Changing an antibody Fv against a DUF2007 domain-containing protein

The target is a DUF2007 domain-containing protein from a Gemmatimonadota bacterium: MANTRIVAHFPNRHEGELAKGFLARAEIDAALLADDAGGAEAGLTFVNPARLMVREEDEARARAVLTDAGYESELVSSTGP

The starting Fv, with heavy (H:) and light (L:) chains each numbered sequentially: VH: QVQLVQSGAEVKKPGSSVKVSCKASGGVFAVFAISWVRQAPGQGLEWMGWIQSMLGEENYAQKFQGRVIITADESSNTAYMELNSLKSEDTAVYYCAKARYFIIRGTGYIRLTHFDIWGQGTMVTVSS VL: DIVLTQTPLSLPVSLGDQASISCRSSQSLLYSDGTNYLHWYLQKPGQSPKLLIYKASNRASGVPDRFSGSGSGTDFTLKISRVEAEDLGVYFCSQSYDPDAYTFGAGTKLELK

In silico complex, binder last:
């Protein structure tokens, strides 16, 4: 995707995929990024937070859809990176 | 901007059924929770039930269980409320409303909060 | 079911008056997330209800700042700092604390005189 924005965070992929499903019903392209740094140094604990991303042009509409779908508390601040 | 437009007034005989439609425009209907609330003449508001079509979830007030059927048709952006075995005390204005909700983490259940957009209401008169 | 008792049932006012409407719940509406699931609606004559205040104190979009909600637990208040003609109608409180039985107060009619 060209310019993308993180619109929401989830503690796991399952919850993020449900939210992504709401965006799909709104015909909003979304990607769920779950960072998994395989082969990391010994002793490191990996956190795999799921981040829901949309195109910049869809951000406002995606936030509105997610709010309507009950994800207001999972939204990232609109001033975030 | 979301709007809800309901079907027109109906006059029914006791023992019959009524089916009221609620068509949404604006927003994404699949994401909405649609709740039904009635108001008898000169009286307060009474919740009947709700549906959320994407999740396939619905709930009914205990008073109406067995008599009310709430459905949704995503292809037409329309929710329906059917009330069976009508009695004169069912004479009321019937409203649909878009409800805000949240998903209880880890359960898939939803909890409605408040009703932010209301339809114009449908008067149903049951005359004996 | 949770019973919401509104007082007064009729509130005659002059334009420009402050108005105050009470809603008392038969049990606490304060949920474990710190939220009071108590909401206020206005039904103007001949119209459907419209949301004014949600979660006790948050104004809905487009609601003037002369409306304010307060309270917690079982006792809630809606205040109008300066009543205008468009504020006349019936005010309902509502609770969504019980997800199986959403209930409303009986209403408070705000009317001239």
């Amino acid at each position: 995707m060209a310019n993308t924005r993180i619109v929401a965070h989830f503690p796991n992929r399952h919850e993020g995929e449900l939210a992504k499903g709401f965006l799909a019903r709104a015909e909003i392209d979304a990607a769920l990024l779950a960072d998994d740094a395989g082969g990391a140094e010994a002793g490191l604990t990996f956190v795999n937070p799921a981040r829901l991303m949309v195109r910049e042009e869809d951000e406002a509409r995606a936030r509105a859809v997610l709010t309507d779908a009950g994800y207001e508390s999972e939204l990232v601040s609109s001033t975030g990176p | 901007q979301v709007q809800l437009v309901q079907s027109g007034a109906e006059v029914k005989k006791p023992g019959s059924s009524v089916k009221v439609s609620c068509k949404a425009s604006g927003g994404v209907f699949a994401v909405f929770a649609i709740s039904w609330v009635r108001q008898a003449p000169g009286q307060g508001l009474e919740w009947m039930g709700w549906i959320q079509s994407m999740l396939g979830e619905e709930n009914y007030a205990q008073k109406f269980q067995g008599r009310v059927i709430i459905t949704a048709d995503e292809s037409s952006n329309t929710a329906y409320m059917e009330l069976n075995s009508l009695k004169s005390e069912d004479t009321a204005v019937y409203y649909c409303a878009k409800a805000r909700y949240f998903i209880i983490r880890g359960t898939g259940y939803i909890r409605l909060t408040h009703f932010d957009i209301w339809g114009q209401g449908t008067m149903v008169t049951v005359s004996s | 079911d949770i019973v919401l008792t509104q007082t007064p049932l009729s509130l005659p006012v002059s334009l420009g008056d402050q108005a105050s409407i009470s809603c008392r719940s038969s049990q606490s509406l304060l949920y474990s997330d710190g939220t009071n699931y108590l909401h206020w609606y206005l039904q103007k004559p001949g119209q459907s209800p419209k949301l004014l205040i949600y979660k006790a104190s948050n104004r809905a979009s487009g609601v003037p700042d002369r409306f304010s909600g307060s309270g917690s637990g079982t006792d809630f208040t809606l205040k109008i700092s300066r009543v205008e003609a468009e504020d006349l109608g019936v005010y309902f409180c509502s609770q969504s604390y019980d997800p199986d039985a959403y209930t409303f107060g009986a209403g408070t009619k705000l009317e001239l005189k």

Every statement about binding rests on computed structures and outcomes, not on measurements.

In round 1, H:p.Phe32Leu + H:p.Arg100Lys + H:p.Tyr101Pro is predicted to weaken binding greatly against the starting design, our first parent. In the parent, H:Phe32 grazes target Asp68, H:Arg100 forms a salt bridge with it, and H:Tyr101 lies against target Asp68, Ala69 and Gly70. The variant cannot be placed reliably. Proline removes the aromatic ring and may distort CDR-H3, but no change is isolated.

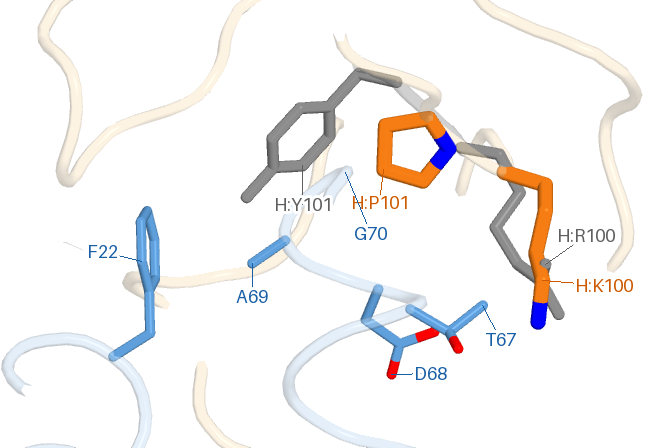
H:p.Tyr101Pro and H:p.Arg100Lys near target Asp68 to Gly70, with old side chains gray, new ones orange and target residues blue. Dashes in these pictures mark polar contacts in a single prediction; only those that persist from model to model count as bonds in the text.

Round 2 tries H:p.Gln52Tyr + H:p.Met54Lys + H:p.Tyr101Met, which is predicted to bind much worse. The parent's H:Gln52 brushes target Phe22, while its CDR-H2 neighbour H:Met54 rests on target Gly21, Phe22 and Arg25. Lysine could bring positive charge near that arginine, and the H:Tyr101 ring is lost too. With no trustworthy pose, both explanations are guesses.

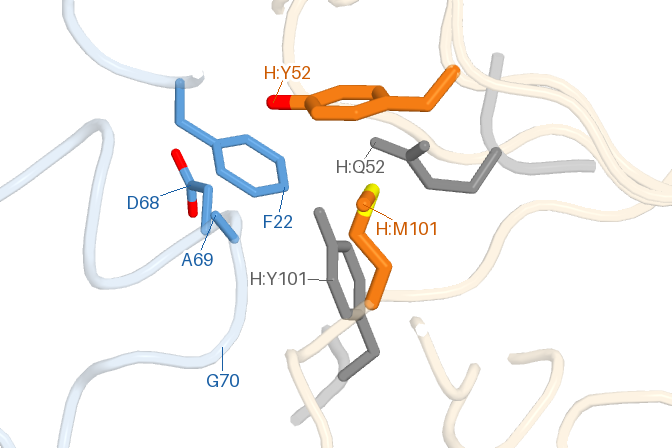
H:p.Tyr101Met and H:p.Gln52Tyr with target Phe22 and Asp68 to Gly70.

Round 3, H:p.Ile103Arg, leaves predicted binding about the same. This CDR-H3 isoleucine touches target Phe22 and Tyr71. Arginine gives up Phe22 but stays against Tyr71 and hydrogen bonds to it, apparently an even trade. The parent stays.

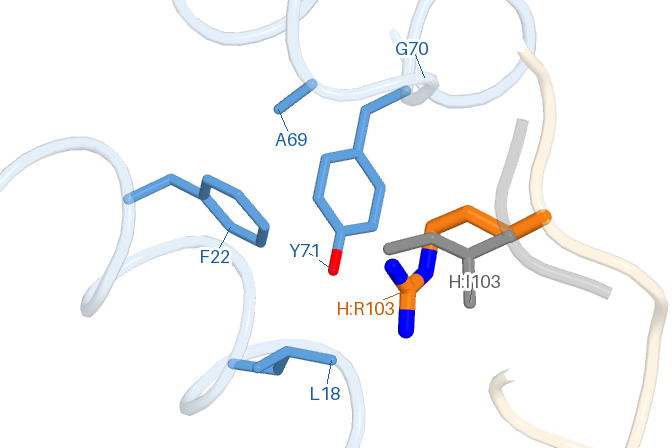
H:p.Ile103Arg with target Phe22 and Tyr71.

With H:p.Met54Ile in round 4, the Fv is predicted to bind worse, and its position becomes uncertain. Both side chains are hydrophobic, so shape probably matters: flexible methionine may settle across target Gly21, Phe22 and Arg25 in a way that branched isoleucine cannot.

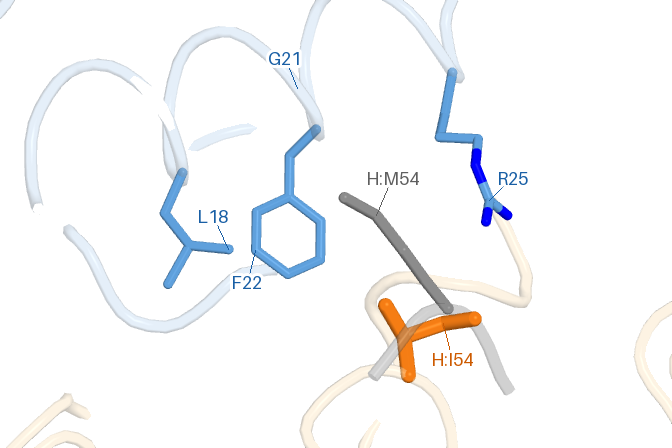
H:p.Met54Ile with target Gly21, Phe22 and Arg25.

Round 5 makes H:p.Leu55Lys, and binding is predicted to weaken sharply. The CDR-H2 leucine covers target Phe22, and no dependable pose emerges for lysine. A charged group is probably a poor substitute against this hydrophobic part of the target helix.

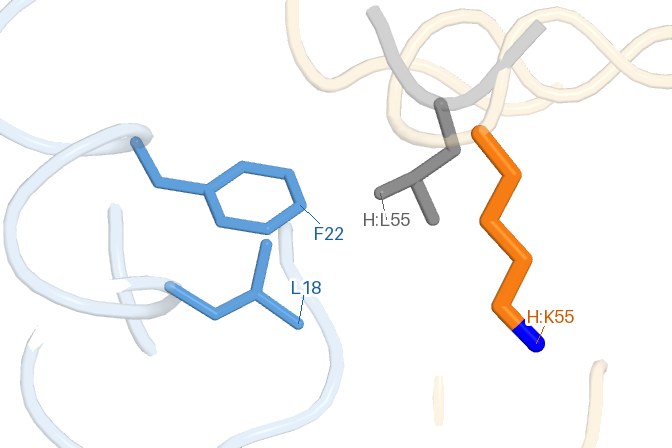
H:p.Leu55Lys, laid onto the parent's pose, with target Leu18 and Phe22.

In round 6, H:p.Val28Thr + H:p.Ser53Arg + L:p.Asn36Ser is predicted to weaken binding. Only H:Val28, in CDR-H1, has a steady contact in the parent, with target Ala26. The variant's placement is unclear, and the contacts cannot tell us which change is responsible.

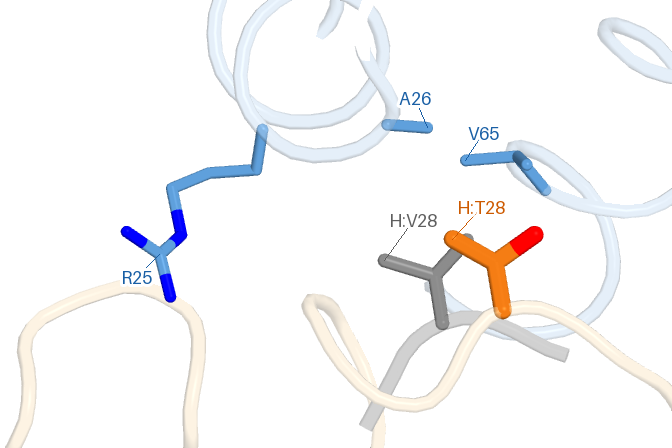
H:p.Val28Thr with target Arg25 and Ala26.

Round 7 combines H:p.Ser53Ala + H:p.Ile103Arg + H:p.Tyr109Gly and is predicted to strengthen binding greatly. H:Arg103 again replaces the Phe22 contact with a hydrogen bond to target Tyr71. Now it also hydrogen bonds to the backbone of target Ala69, pairs backbone to backbone with Gly70, and lies along Gly70 and Tyr71. Elsewhere, H:Val28 reaches target Arg25 and H:Gln52 settles on target Phe22, while H:Lys98 loses its salt bridge to target Asp68.

Positions H:53 and H:109 make no steady target contact before or after. Since arginine alone was neutral, one or both smaller residues may let the loops seat it better. All three changes carry forward as the new parent.

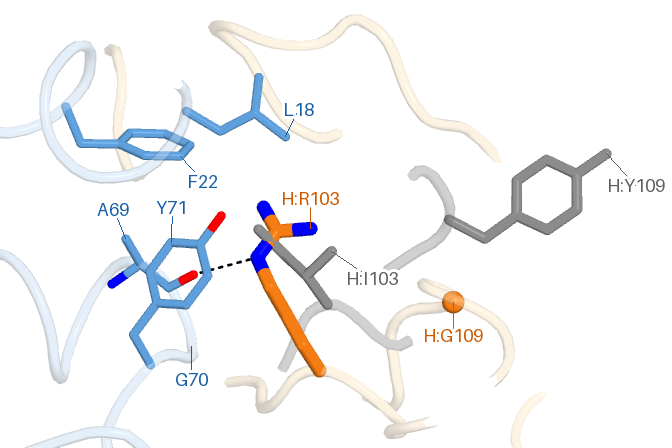
H:p.Ile103Arg and H:p.Tyr109Gly with target Phe22 and Ala69 to Tyr71.

Round 8 is the reversion H:p.Arg103Ile, predicted to bind far worse. Isoleucine still touches target Tyr71 but loses the hydrogen bonds to Ala69, Gly70 and Tyr71. H:Val28 also leaves target Arg25, and a new backbone hydrogen bond from H:Gly106 to target Glu15 evidently cannot compensate. So arginine matters in this background, although it made little difference in the original one.

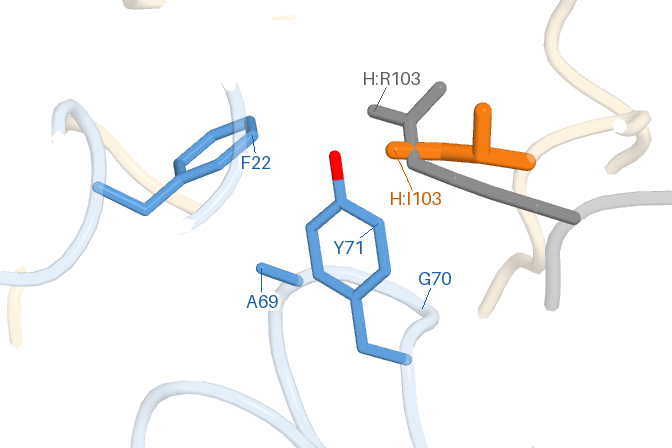
H:p.Arg103Ile with target Ala69, Gly70 and Tyr71.

For round 9, H:p.Tyr101Asn + H:p.Arg103Asn + H:p.Arg105Ile is predicted to weaken binding severely, with no reliable binding geometry. The parent's H:Arg105 only skims target Glu74, whereas H:Tyr101 and H:Arg103 together cover target Ala69 to Tyr71. Short asparagines plausibly lack their surface and reach, though the effects cannot be separated.

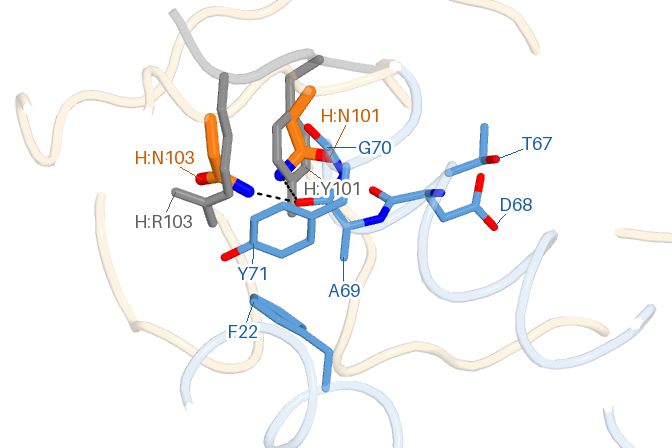
H:p.Tyr101Asn and H:p.Arg103Asn with target Asp68 to Tyr71.

Round 10 brings H:p.Ala30Ile + H:p.Met54Thr + H:p.Arg105Asn, also predicted to bind far worse and without a settled pose. H:Ala30 sits against target Arg25, where isoleucine might crowd it. Threonine at H:54 is short and branched, so it may share the problem suspected in round 4. Either is only a candidate cause.

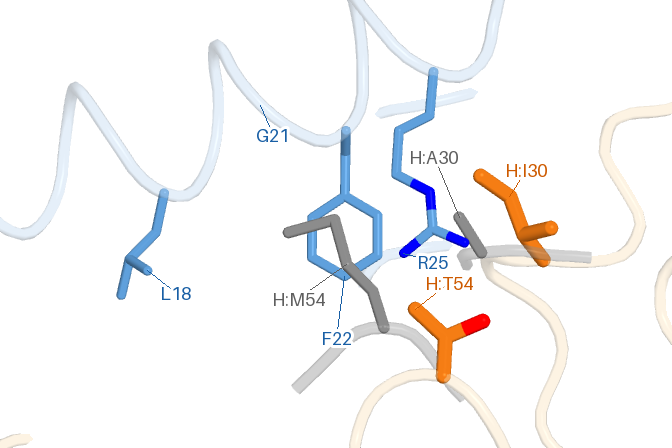
H:p.Met54Thr and H:p.Ala30Ile with target Gly21, Phe22 and Arg25.

In round 11, H:p.Ala30Arg + H:p.Arg100Ser + H:p.Arg105Tyr is predicted to weaken binding heavily. H:Tyr105 gains contact with target Pro11 and Glu15 and hydrogen bonds to target Glu74. However, H:Arg30 puts like charge beside target Arg25, and H:Ser100 loses the salt bridge to target Asp68, although H:Lys98 picks one up. H:Val28, H:Gln52 and H:Met54 also lose contacts along the target helix. Repulsion and lost packing seem to outweigh the gains.

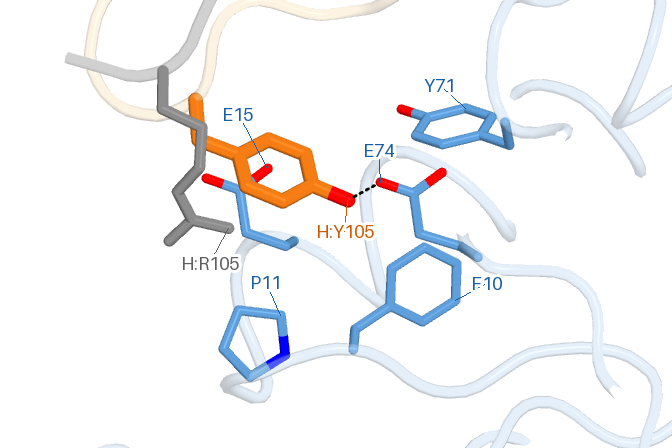
H:p.Arg105Tyr, with the parent laid onto the new pose, near target Pro11, Glu15 and Glu74.

Round 12, H:p.Arg103Pro, is predicted to bind much worse. Proline keeps only a contact with target Gly70, and H:Tyr101 loses its own contact there. Having neither a backbone NH nor a guanidinium group, proline cannot donate hydrogen bonds, which probably explains much of the loss.

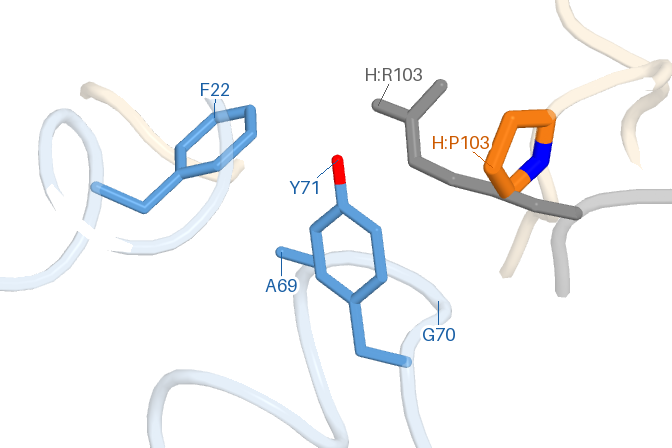
H:p.Arg103Pro with target Ala69, Gly70 and Tyr71.

With H:p.Phe102Trp in round 13, predicted binding hardly moves and the parent is kept. Either ring merely brushes target Gly70, so the extra aromatic surface seems to find nothing to cover.

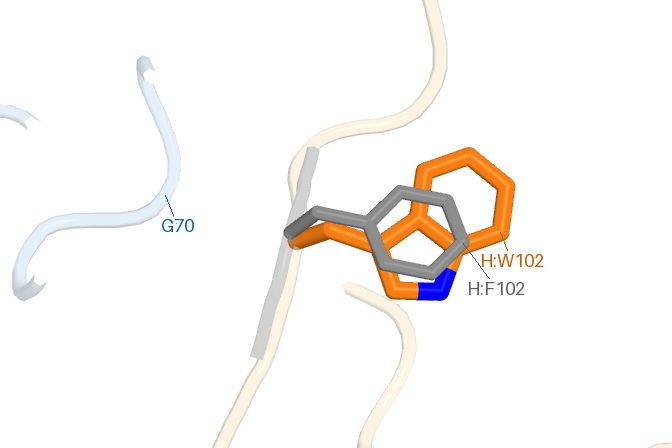
H:p.Phe102Trp with target Gly70.

Round 14 makes H:p.Ala33Ile, which is predicted to strengthen binding substantially and joins the parent. Neither residue at this CDR-H1 position touches the target steadily. Meanwhile H:Arg105 gains contact with target Pro11 and a hydrogen bond to target Asn48, and H:Arg103 loses its bond to target Tyr71. Isoleucine may support the loops from within the Fv, but the contacts do not establish a mechanism.

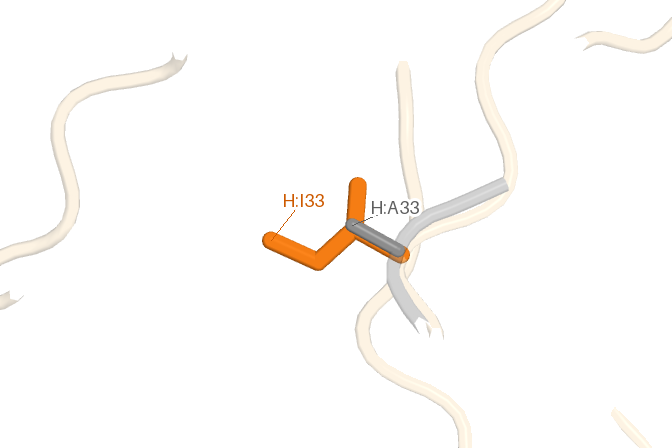
H:p.Ala33Ile, with no target residue close enough to draw.

Round 15 tests H:p.Val28Thr alone, with essentially no change in predicted binding, and it is not adopted. Threonine is about the size of valine and keeps the contact with target Ala26. This hints that the other changes caused the loss in round 6, though the parent differed then.

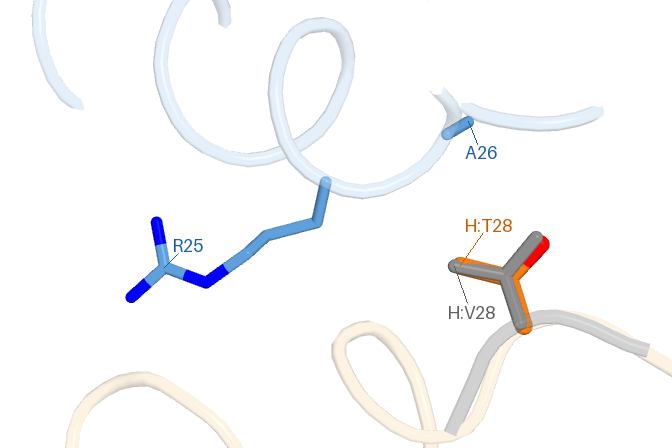
H:p.Val28Thr with target Arg25 and Ala26.

In round 16, H:p.Arg105Gln is predicted to bind about as well as the parent, which stays. Arginine touches target Pro11, hydrogen bonds to target Asn48 and forms a salt bridge with target Glu74. Glutamine replaces all of that with a hydrogen bond to target Ser73, suggesting that the salt bridge is dispensable.

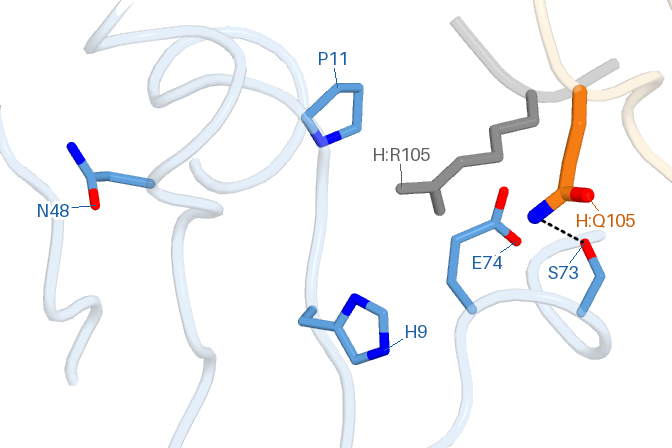
H:p.Arg105Gln with target Pro11, Asn48, Ser73 and Glu74.

Round 17 tries H:p.Leu55Arg + H:p.Tyr101Ser + H:p.Gly106Thr, and a large weakening of binding is predicted. H:Arg55 keeps leucine's contacts with target Leu18 and Phe22 but brings charge to that hydrophobic patch. H:Ser101 loses tyrosine's hydrogen bond to the target Asp68 backbone and scarcely reaches Ala69 and Gly70. H:Thr106 loses the backbone bond to target Glu15, and the salt bridges of H:Arg100 and H:Arg105 disappear. New contacts from H:Val31, H:Phe32 and H:Gln52 apparently do not offset this, and no single change can be blamed.

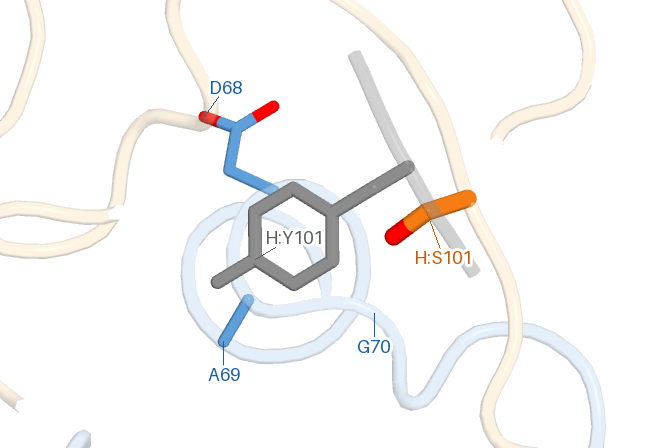
H:p.Tyr101Ser with target Asp68, Ala69 and Gly70.

Round 18, H:p.Phe102Tyr, makes no clear difference to predicted binding and is not kept. Tyrosine grazes target Gly70, as phenylalanine does, and also Glu72, but its hydroxyl finds no steady partner on the target.

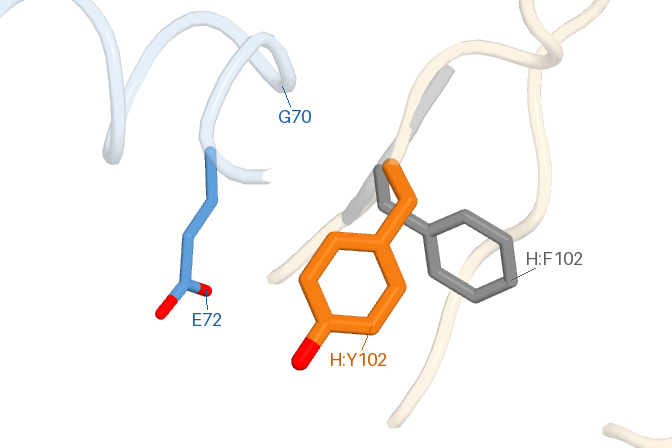
H:p.Phe102Tyr with target Gly70 and Glu72.

The best design overall comes from round 14 and carries H:p.Ala33Ile + H:p.Ser53Ala + H:p.Ile103Arg + H:p.Tyr109Gly. It is predicted to bind far better than the start, with a confidently modelled interface.

Its sequence is: VH: QVQLVQSGAEVKKPGSSVKVSCKASGGVFAVFIISWVRQAPGQGLEWMGWIQAMLGEENYAQKFQGRVIITADESSNTAYMELNSLKSEDTAVYYCAKARYFRIRGTGGIRLTHFDIWGQGTMVTVSS VL: DIVLTQTPLSLPVSLGDQASISCRSSQSLLYSDGTNYLHWYLQKPGQSPKLLIYKASNRASGVPDRFSGSGSGTDFTLKISRVEAEDLGVYFCSQSYDPDAYTFGAGTKLELK

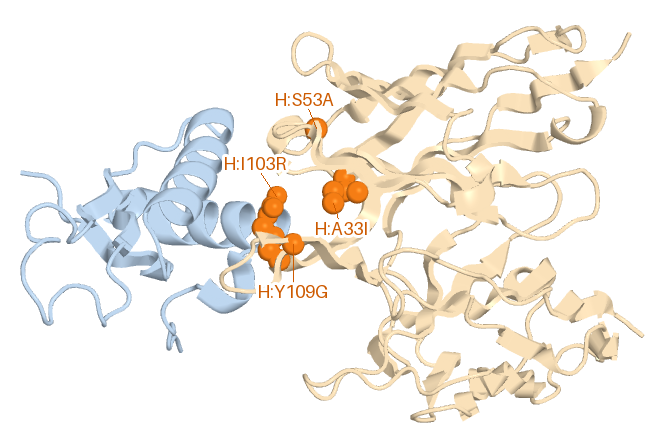
The final complex, with the target pale blue, the Fv pale orange and the changed side chains as orange spheres.

So what does this target want? The predictions favor heavy-chain contact with two neighbouring surfaces. On the helix spanning target Leu18 to Ala26, they favor flexible H:Met54 and hydrophobic H:Leu55, flanked by small H:Ala30 and H:Val31, with framework H:Glu74 pairing with target Arg25. Along target Asp68 to Tyr71, they favor positive H:Arg100 at the aspartate, aromatic H:Tyr101, and H:Arg103 hydrogen bonding to the target backbone. That arginine pays off in the company of H:Ala53 and H:Gly109, and hydrophobic H:Ile33 helps further without direct contact.

There is room for threonine at H:28, other aromatics at H:102 and glutamine at H:105. The predictions argue against isoleucine at H:54, lysine at H:55, and isoleucine or proline at H:103 once the loop is seated. Less certainly, since these changes came in combinations, they also argue against positive charge beside target Arg25 and against giving up H:Arg100 or H:Tyr101.